Q: The target is a bacterial DUF2914 domain-containing protein.

Target sequence: MRTYWSASLLVGAAIVFVSATARAQDPTQAGTAKAAATVEVSVGTAVADHAITGAAESFPKGTAKLFCLSKVTDAADTEIEHVWYKGDAEQGRVKLKVGGSPWRTYSSKTLGTDASGDWRCDVVQDGKVLQSVKFKVE

Starting minibinder: QDAAFESWLDDNLDQLREAARRDPRAAEALRAALRGEPVELRVRLDDRLYFFFRYRRRRDGRIYDYYANYGWRDQ

The predicted pose of the binder on its target:
């Protein structure tokens, strides 16, 4: 049973399947010839006023949440992913809609108590890593 | 559901609630998603700030396609 939306509000409503998923295009075949996207990416402690704040290469253990902000050019109306890694272990994968060019968007990651280590946030499109940012939690 | 979706939700719930507080279209989209209905939403919250929300399920009921992100054109 899924309760992630405070599912005590359980919906008795009919599940409506939007046929838009009929294009359920696998990631490998979305690509018609498209201009190569370019990406700038950074990690910091907050996003305020449309910009990363507290950008650093190292964050103290006990940091509650980090933000990965990317500026993406030449990828309007597409989707990217932010993939958070600790070492080689994927910690989260976040799909993000790109609404224009240049476009800024971000994801965040809540850190657990055992978050010390080497991390990175990869910006991925169509299975390809476009740019990465490495950081440490220590 | 699976751990990936739950982790995503933990990371994005504040954004979803804030968007819903700011715009009735985002609030309705969130309510629709809670009912299990597919959602695709693009709203402009201010001069430059956008919020995107998508929530879809496979025929087997698994949640497979979701995002909730703020974004803006940098000009």
């Amino acid at each position: 049973m899924r309760t992630y939306w405070s599912a005590s509000l359980l919906v008795g409503a009919a599940i409506v399947f939007v046929s838009a998923t009929a294009r359920a295009q696998d990631p490998t075949q979305a690509g018609t010839a498209k201009a190569a996207a370019t990406v700038e990416v950074s990690v910091g402690t907050a996003v305020a006023d449309h910009a990363i704040t507290g950008a650093a290469e190292s964050f103290p253990k006990g940091t509650a949440k980090l933000f990965c902000l990317s500026k993406v050019t030449d990828a309007a109306d597409t989707e990217i992913e932010h993939v958070w890694y600790k070492g080689d272990a994927e910690q989260g994968r976040v799909k993000l809609k790109v609404g224009g060019s240049p476009w800024r968007t971000y994801s965040s990651k809540t850190l657990g108590t055992d978050a010390s280590g080497d991390w990175r946030c990869d910006v991925v499109q169509d299975g390809k890593v476009l740019q990465s940012v490495k950081f440490k939690v220590e | 559901q699976d751990a990936a979706f739950e982790s995503w939700l933990d990371d994005n719930l504040d954004q979803l609630r804030e968007a819903a507080r700011r715009d009735p279209r985002a609030a309705e989209a969130l309510r629709a998603a809670l009912r299990g209905e597919p959602v695709e939403l693009r709203v402009r919250l201010d001069d430059r700030l956008y919020f995107f929300f998508r929530y879809r399920r496979r025929r087997d009921g698994r949640i497979y396609d979701y995002y909730a992100n703020y974004g803006w054109r940098d000009q």

All structures and binding effects here are computed, not measured, and may be mistaken.

What does Ile63Trp, in a binder loop, do?

A: It is predicted to impair binding severely. Ile63 only grazes the target's Tyr4, and with tryptophan the binder has no reliable placement. So light a contact does not explain the loss.

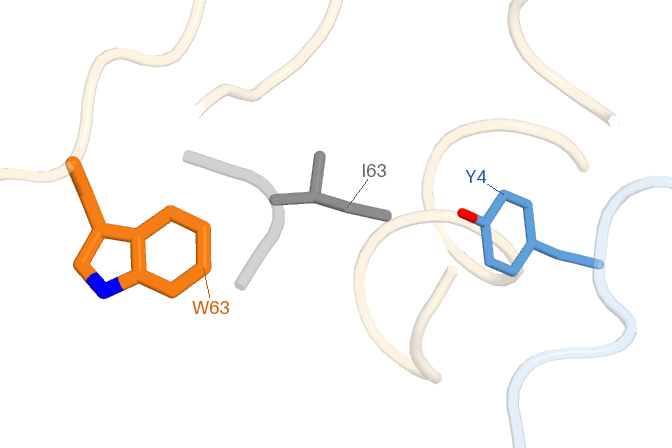
Ile63Trp overlaid on the parent's pose near target Tyr4, with the old side chain gray, the new one orange and target residues blue. Dashes in these pictures mark polar contacts in a single prediction; a bond that most other predictions lack is treated as absent in the text.

Q: What about Ser7Ile, in the binder's first helix?

A: This edit is predicted to destabilize the complex greatly. Ser7 brushes the target's Gln91 and Lys109, while the mutant finds no dependable pose. A branched, nonpolar side chain may suit those polar neighbors poorly.

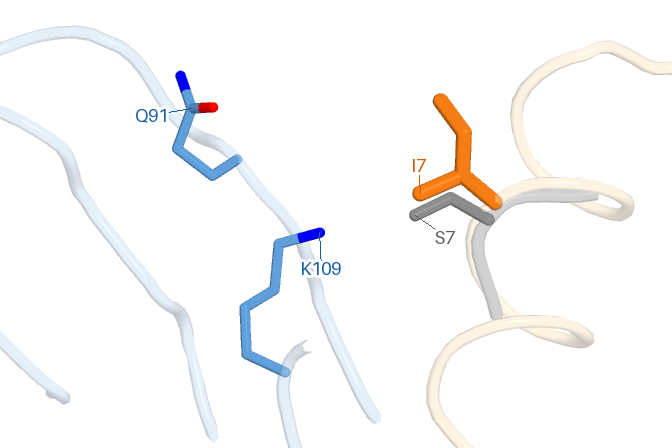
Ser7Ile with target Gln91 and Lys109.

Q: And Phe52Arg, on the second strand?

A: Binding is predicted to be heavily impaired. Phe52 rests against the target's Lys97 and Trp103. Arginine gives up that packing and brings a positive charge near Lys97, probably repelling it. The binder shifts, and its Phe5 and Leu34 leave target Trp5.

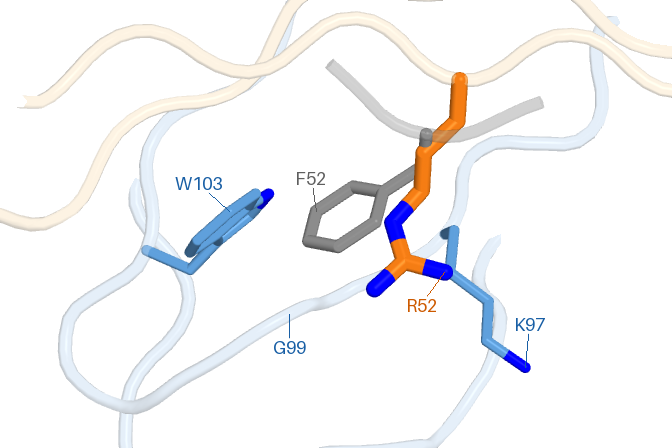
Phe52Arg with target Lys97, Gly99 and Trp103.

Q: How does Gly71Gln, on the third strand, fare?

A: It is predicted to destabilize the complex sharply. Gly71 lightly touches the target's Trp103, Arg104 and Thr105, and glutamine leaves the pose uncertain. There may be no room for a side chain here.

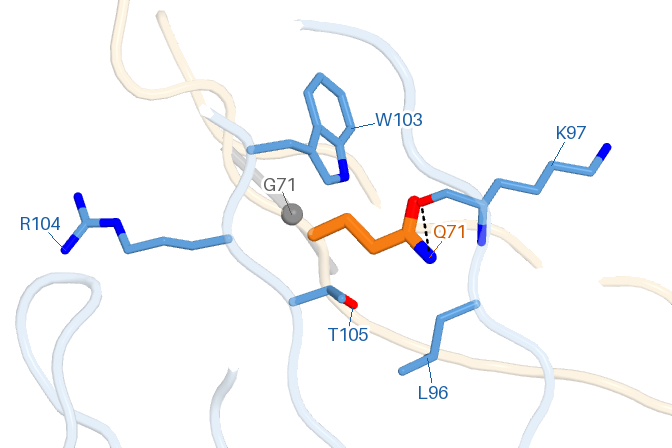
Gly71Gln with target Trp103, Arg104 and Thr105.

Q: What happens with Asn69Trp on the same strand?

A: The mutant is predicted to impair binding greatly. Asn69 lies against target Leu96 and hydrogen-bonds to Thr105 and the backbone of Lys97. A bulky indole probably cannot reproduce those bonds, and no credible pose emerges.

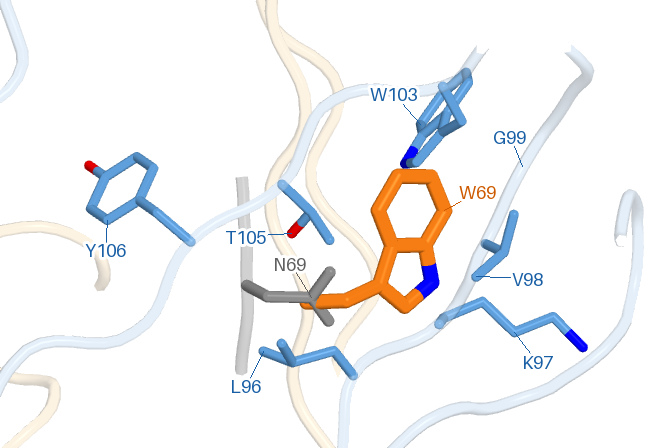
Asn69Trp on the parent's pose, with target Leu96, Lys97 and Thr105.

Q: What of Leu49His, in the loop before the second strand?

A: A large destabilization of the complex is predicted. Leu49 skims the target's His50, whereas histidine keeps no lasting contact. The pose moves and binder Tyr67 comes off target Glu79, though why is unclear.

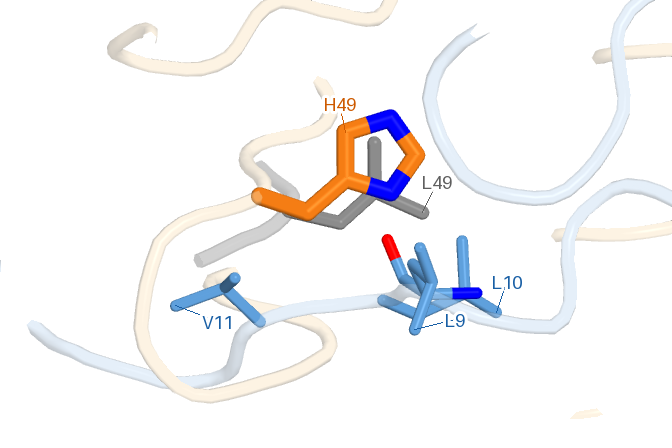
Leu49His with the parent overlaid on the new pose, near target Leu9, Leu10 and Val11.

Q: What does Asn69Tyr do?

A: It is predicted to impair binding severely. Tyrosine packs against the target's Leu96 and Tyr106 but loses both of the asparagine's hydrogen bonds. As the binder shifts, its Arg54 also loses a salt bridge to target Glu79. Both aromatic replacements suggest that this site needs a small polar group.

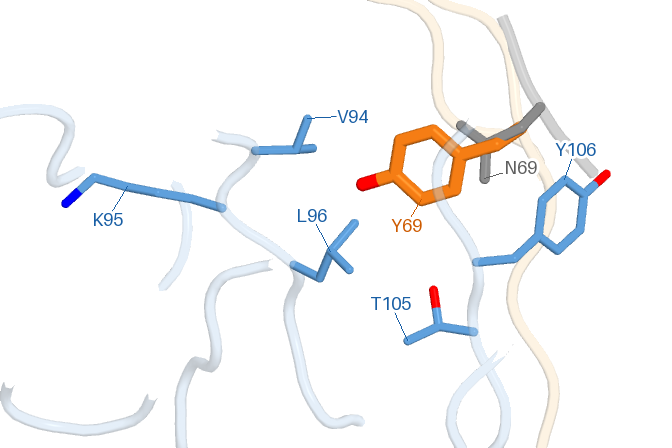
Asn69Tyr with the parent overlaid on the new pose, near target Leu96, Thr105 and Tyr106.

Q: And Trp72Tyr, further along that strand?

A: Predicted binding is essentially unchanged, and the parent stays. Like tryptophan, tyrosine packs on target His50 and Arg104 and pairs with the Arg104 backbone. It loses Leu69, Tyr106 and the hydrogen bond to the His50 backbone. In the shifted pose, binder Gln15 reaches target Tyr106, which may compensate.

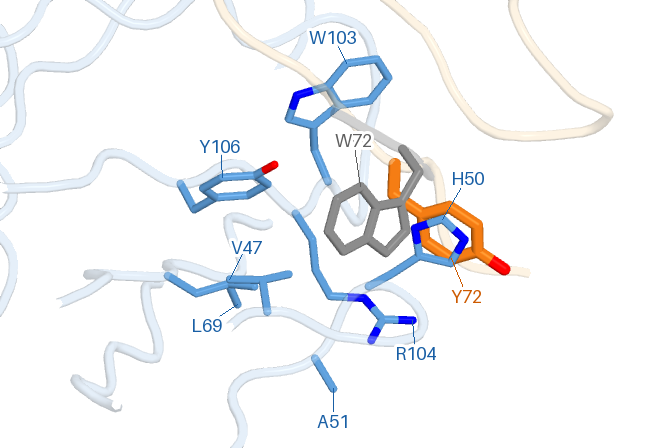
Trp72Tyr with target His50, Leu69, Arg104 and Tyr106.

Q: How about Leu16Gln, in the first helix?

A: This edit is predicted to destabilize the complex. Neither residue holds a steady target contact, so the effect is probably indirect, perhaps through the binder's own packing. Binder Gln15 gains contacts with target Tyr106, while Phe5 and Leu34 slip off target Trp5.

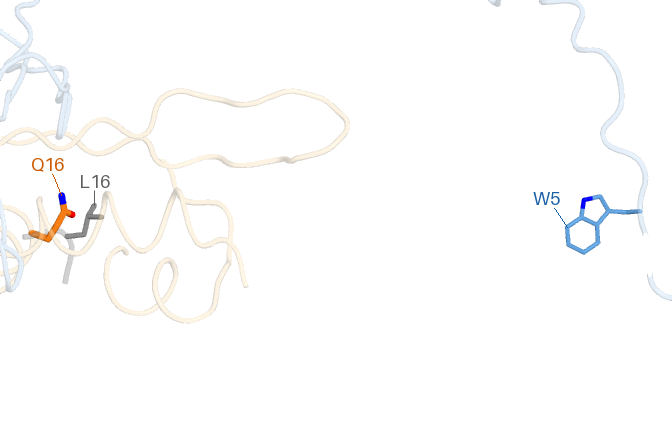
Leu16Gln with target Trp5.

Q: What follows from Arg57Tyr, on the second strand?

A: Binding is predicted to be badly impaired. Arg57 has only a glancing contact with target Tyr4, yet the mutant has no trustworthy pose. The contacts offer no clear reason.

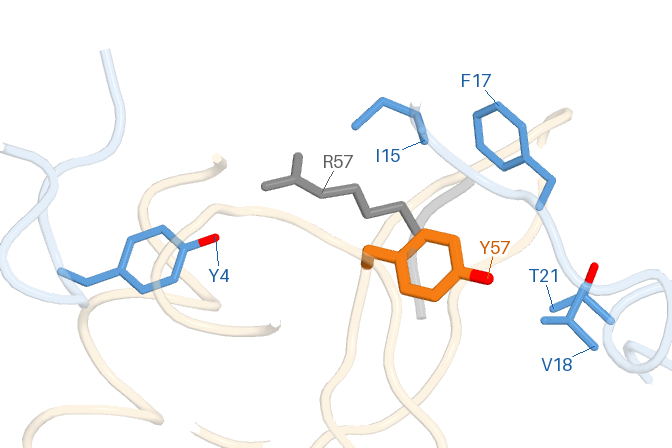
Arg57Tyr on the parent's pose, with target Tyr4, Phe17 and Val18.

Q: And Tyr67Glu, on the third strand?

A: It is predicted to impair binding. The tyrosine ring lies against the target's Glu79, Lys95 and Lys97. Glutamate might seem a match for the lysines, but it makes no stable contact and the binder adopts a different pose. Ring packing appears more useful here than negative charge.

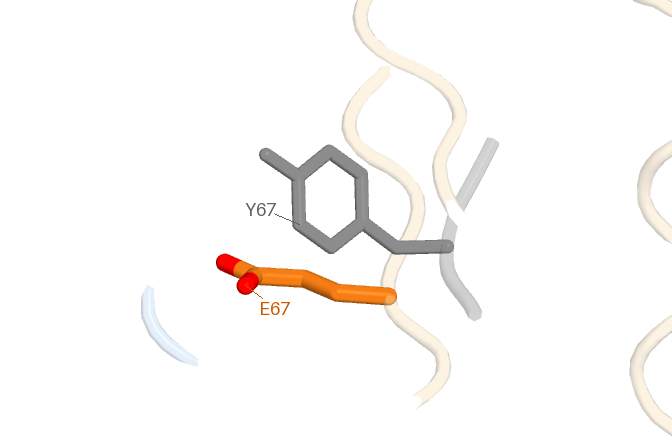
Tyr67Glu with the parent overlaid on the new pose and no target residue close enough to draw.

Q: What does the loop edit Arg58Trp do?

A: The complex is predicted to be strongly destabilized. Neither side chain engages the target consistently, but the binder moves, and its Phe52 loses target Trp103 while Phe5 and Leu34 lose Trp5. Replacing a charged residue with a large aromatic may disturb the loop.

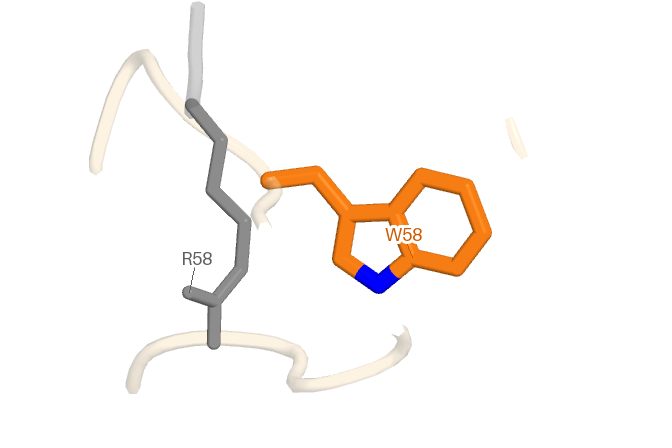
Arg58Trp with the parent overlaid on the new pose and no target residue within drawing range.

Q: How does Leu16Tyr fare?

A: It is predicted to impair binding. Tyrosine, like leucine, has no persistent target contact. As with glutamine, the pose shifts, the contacts with target Trp5 go, and binder Arg48 leaves target His50. Leucine's size and shape may help position the helix.

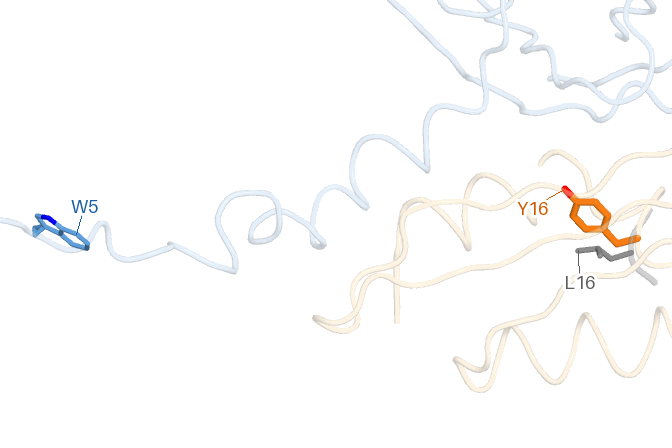
Leu16Tyr with target Trp5.

Q: What about Tyr67Trp?

A: This mutant is predicted to destabilize the complex. Tryptophan packs on the same target residues as tyrosine, Glu79, Lys95 and Lys97, though the pose shifts. The contacts don't explain the decline, but being aromatic seems not to be enough.

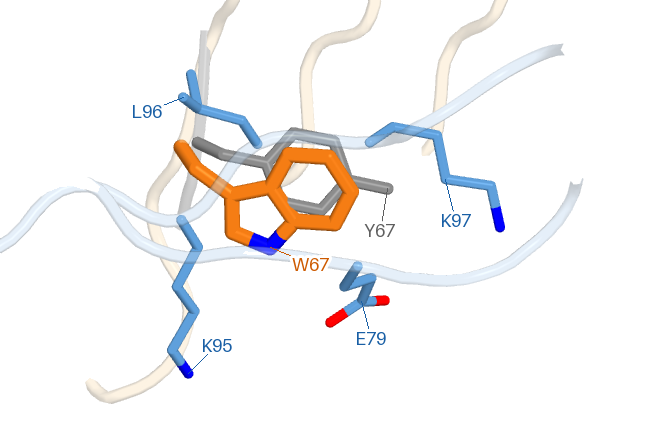
Tyr67Trp with the parent overlaid on the new pose, near target Glu79, Lys95 and Lys97.

Q: What happens with Glu6Gln, in the first helix?

A: It is predicted to improve binding, and this mutant becomes the parent. Glu6 leans on target Arg2, whereas glutamine has no steady contact and the pose adjusts. No new interaction accounts for the gain, although removing the charge may let the helix settle differently.

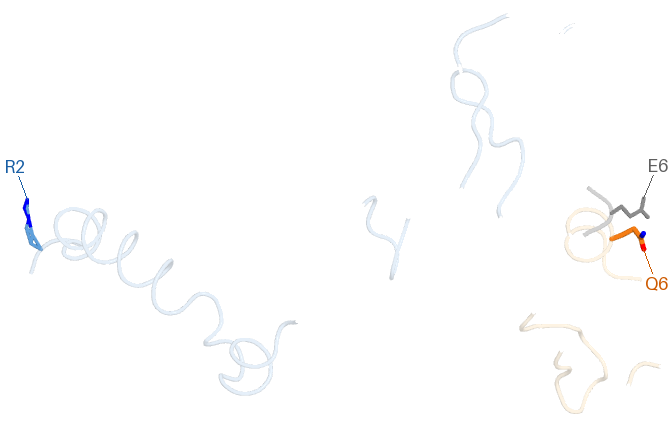
Glu6Gln with target Arg2.

Q: And Ala33Val, in the second helix?

A: The edit is predicted to stabilize the complex, so it joins Glu6Gln in the parent. Neither alanine nor valine makes a lasting target contact, but the pose shifts. The larger nonpolar side chain might improve packing within the binder.

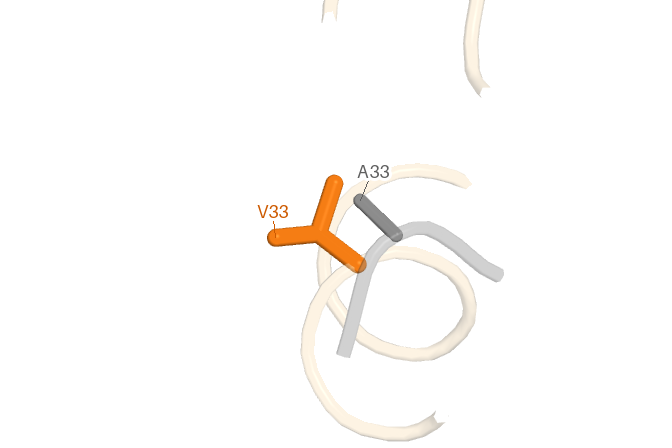
Ala33Val with no target residue near enough to draw.

Q: What does Trp72Tyr do in this parent?

A: Here it is predicted to impair binding greatly. Tryptophan now packs on target Val47 as well as His50, Leu69, Arg104 and Tyr106. Tyrosine keeps only the His50 and Arg104 packing and the Arg104 backbone pairing, and the shift takes binder Tyr67 off target Glu79. An edit that was neutral earlier may cost more once the indole is more fully seated.

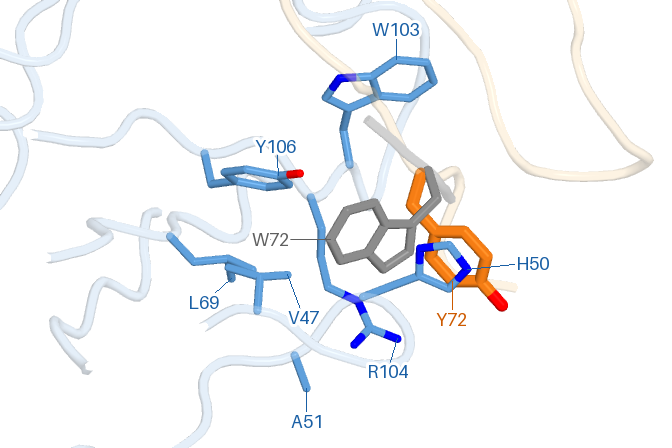
Trp72Tyr with target Val47, His50, Leu69, Arg104 and Tyr106.

Q: How about Gly71Val?

A: Severe destabilization of the complex is predicted. Glycine sits lightly against target Trp103, Arg104 and Thr105, and valine yields no reliable pose. With polar and nonpolar replacements faring alike, crowding is a plausible cause.

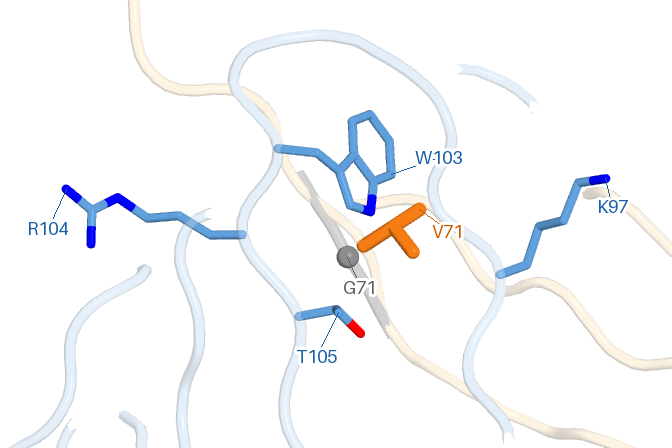
Gly71Val on the parent's pose, with target Trp103, Arg104 and Thr105.

Q: And Arg42Lys, on the first strand?

A: It is predicted to leave binding about the same, so the parent stands. Arg42 just brushes target Asp77 and Gly99. Lysine keeps the charge but no regular contact, while binder Asn69 gains packing on target Lys97. The arginine's contacts appear dispensable.

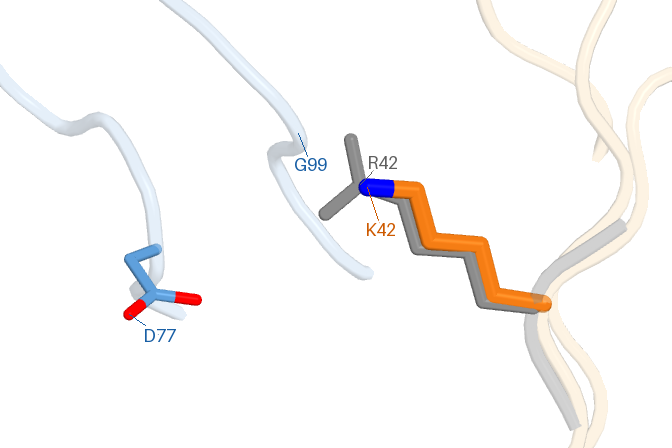
Arg42Lys with target Asp77 and Gly99.

Q: Which design comes out best overall?

A: The one carrying Glu6Gln and Ala33Val, which is predicted to bind far better than the start and has a confidently modelled interface.

Final sequence: QDAAFQSWLDDNLDQLREAARRDPRAAEALRAVLRGEPVELRVRLDDRLYFFFRYRRRRDGRIYDYYANYGWRDQ

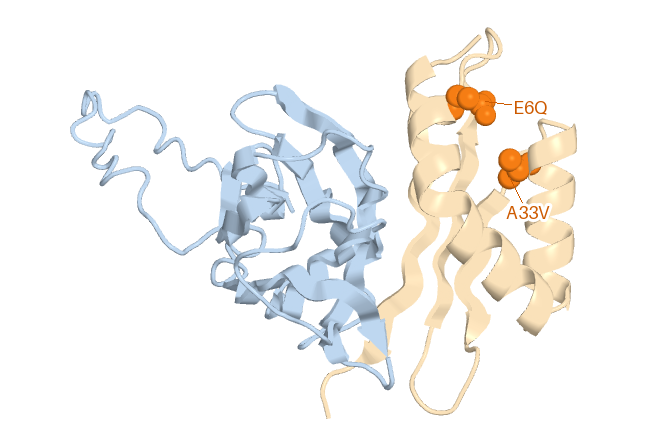
The final complex, with the target pale blue, the binder pale orange and the side chains that differ from the start as orange spheres.

Q: What does this target want from a binder?

A: The predictions favor a strand running along the target's Pro102 to Tyr106, with backbone hydrogen bonds from binder Tyr70, Trp72 and Asp74. That strand does best with tyrosine at 67 against target Glu79, Lys95 and Lys97, asparagine's hydrogen bonds at 69, glycine at 71 and tryptophan's broad ring at 72. Beside it, binder Tyr50 and Phe52 cover target Trp103.

Modelled salt bridges surround these contacts, though edits have not tested them directly. Binder Asp11, Asp14 and Asp65 pair with target Lys109, Lys65 and Lys95 respectively, Arg54 with Glu79, and Asp74 with Lys71 and Arg104.

Away from the main contacts, the predictions favor glutamine at binder position 6, valine at 33 and leucine at 16 and 49. They argue against arginine at 52, large rings at 69, side chains at 71, and bulky hydrophobic replacements at 7, 57, 58 and 63, even though those last positions have little contact with the target.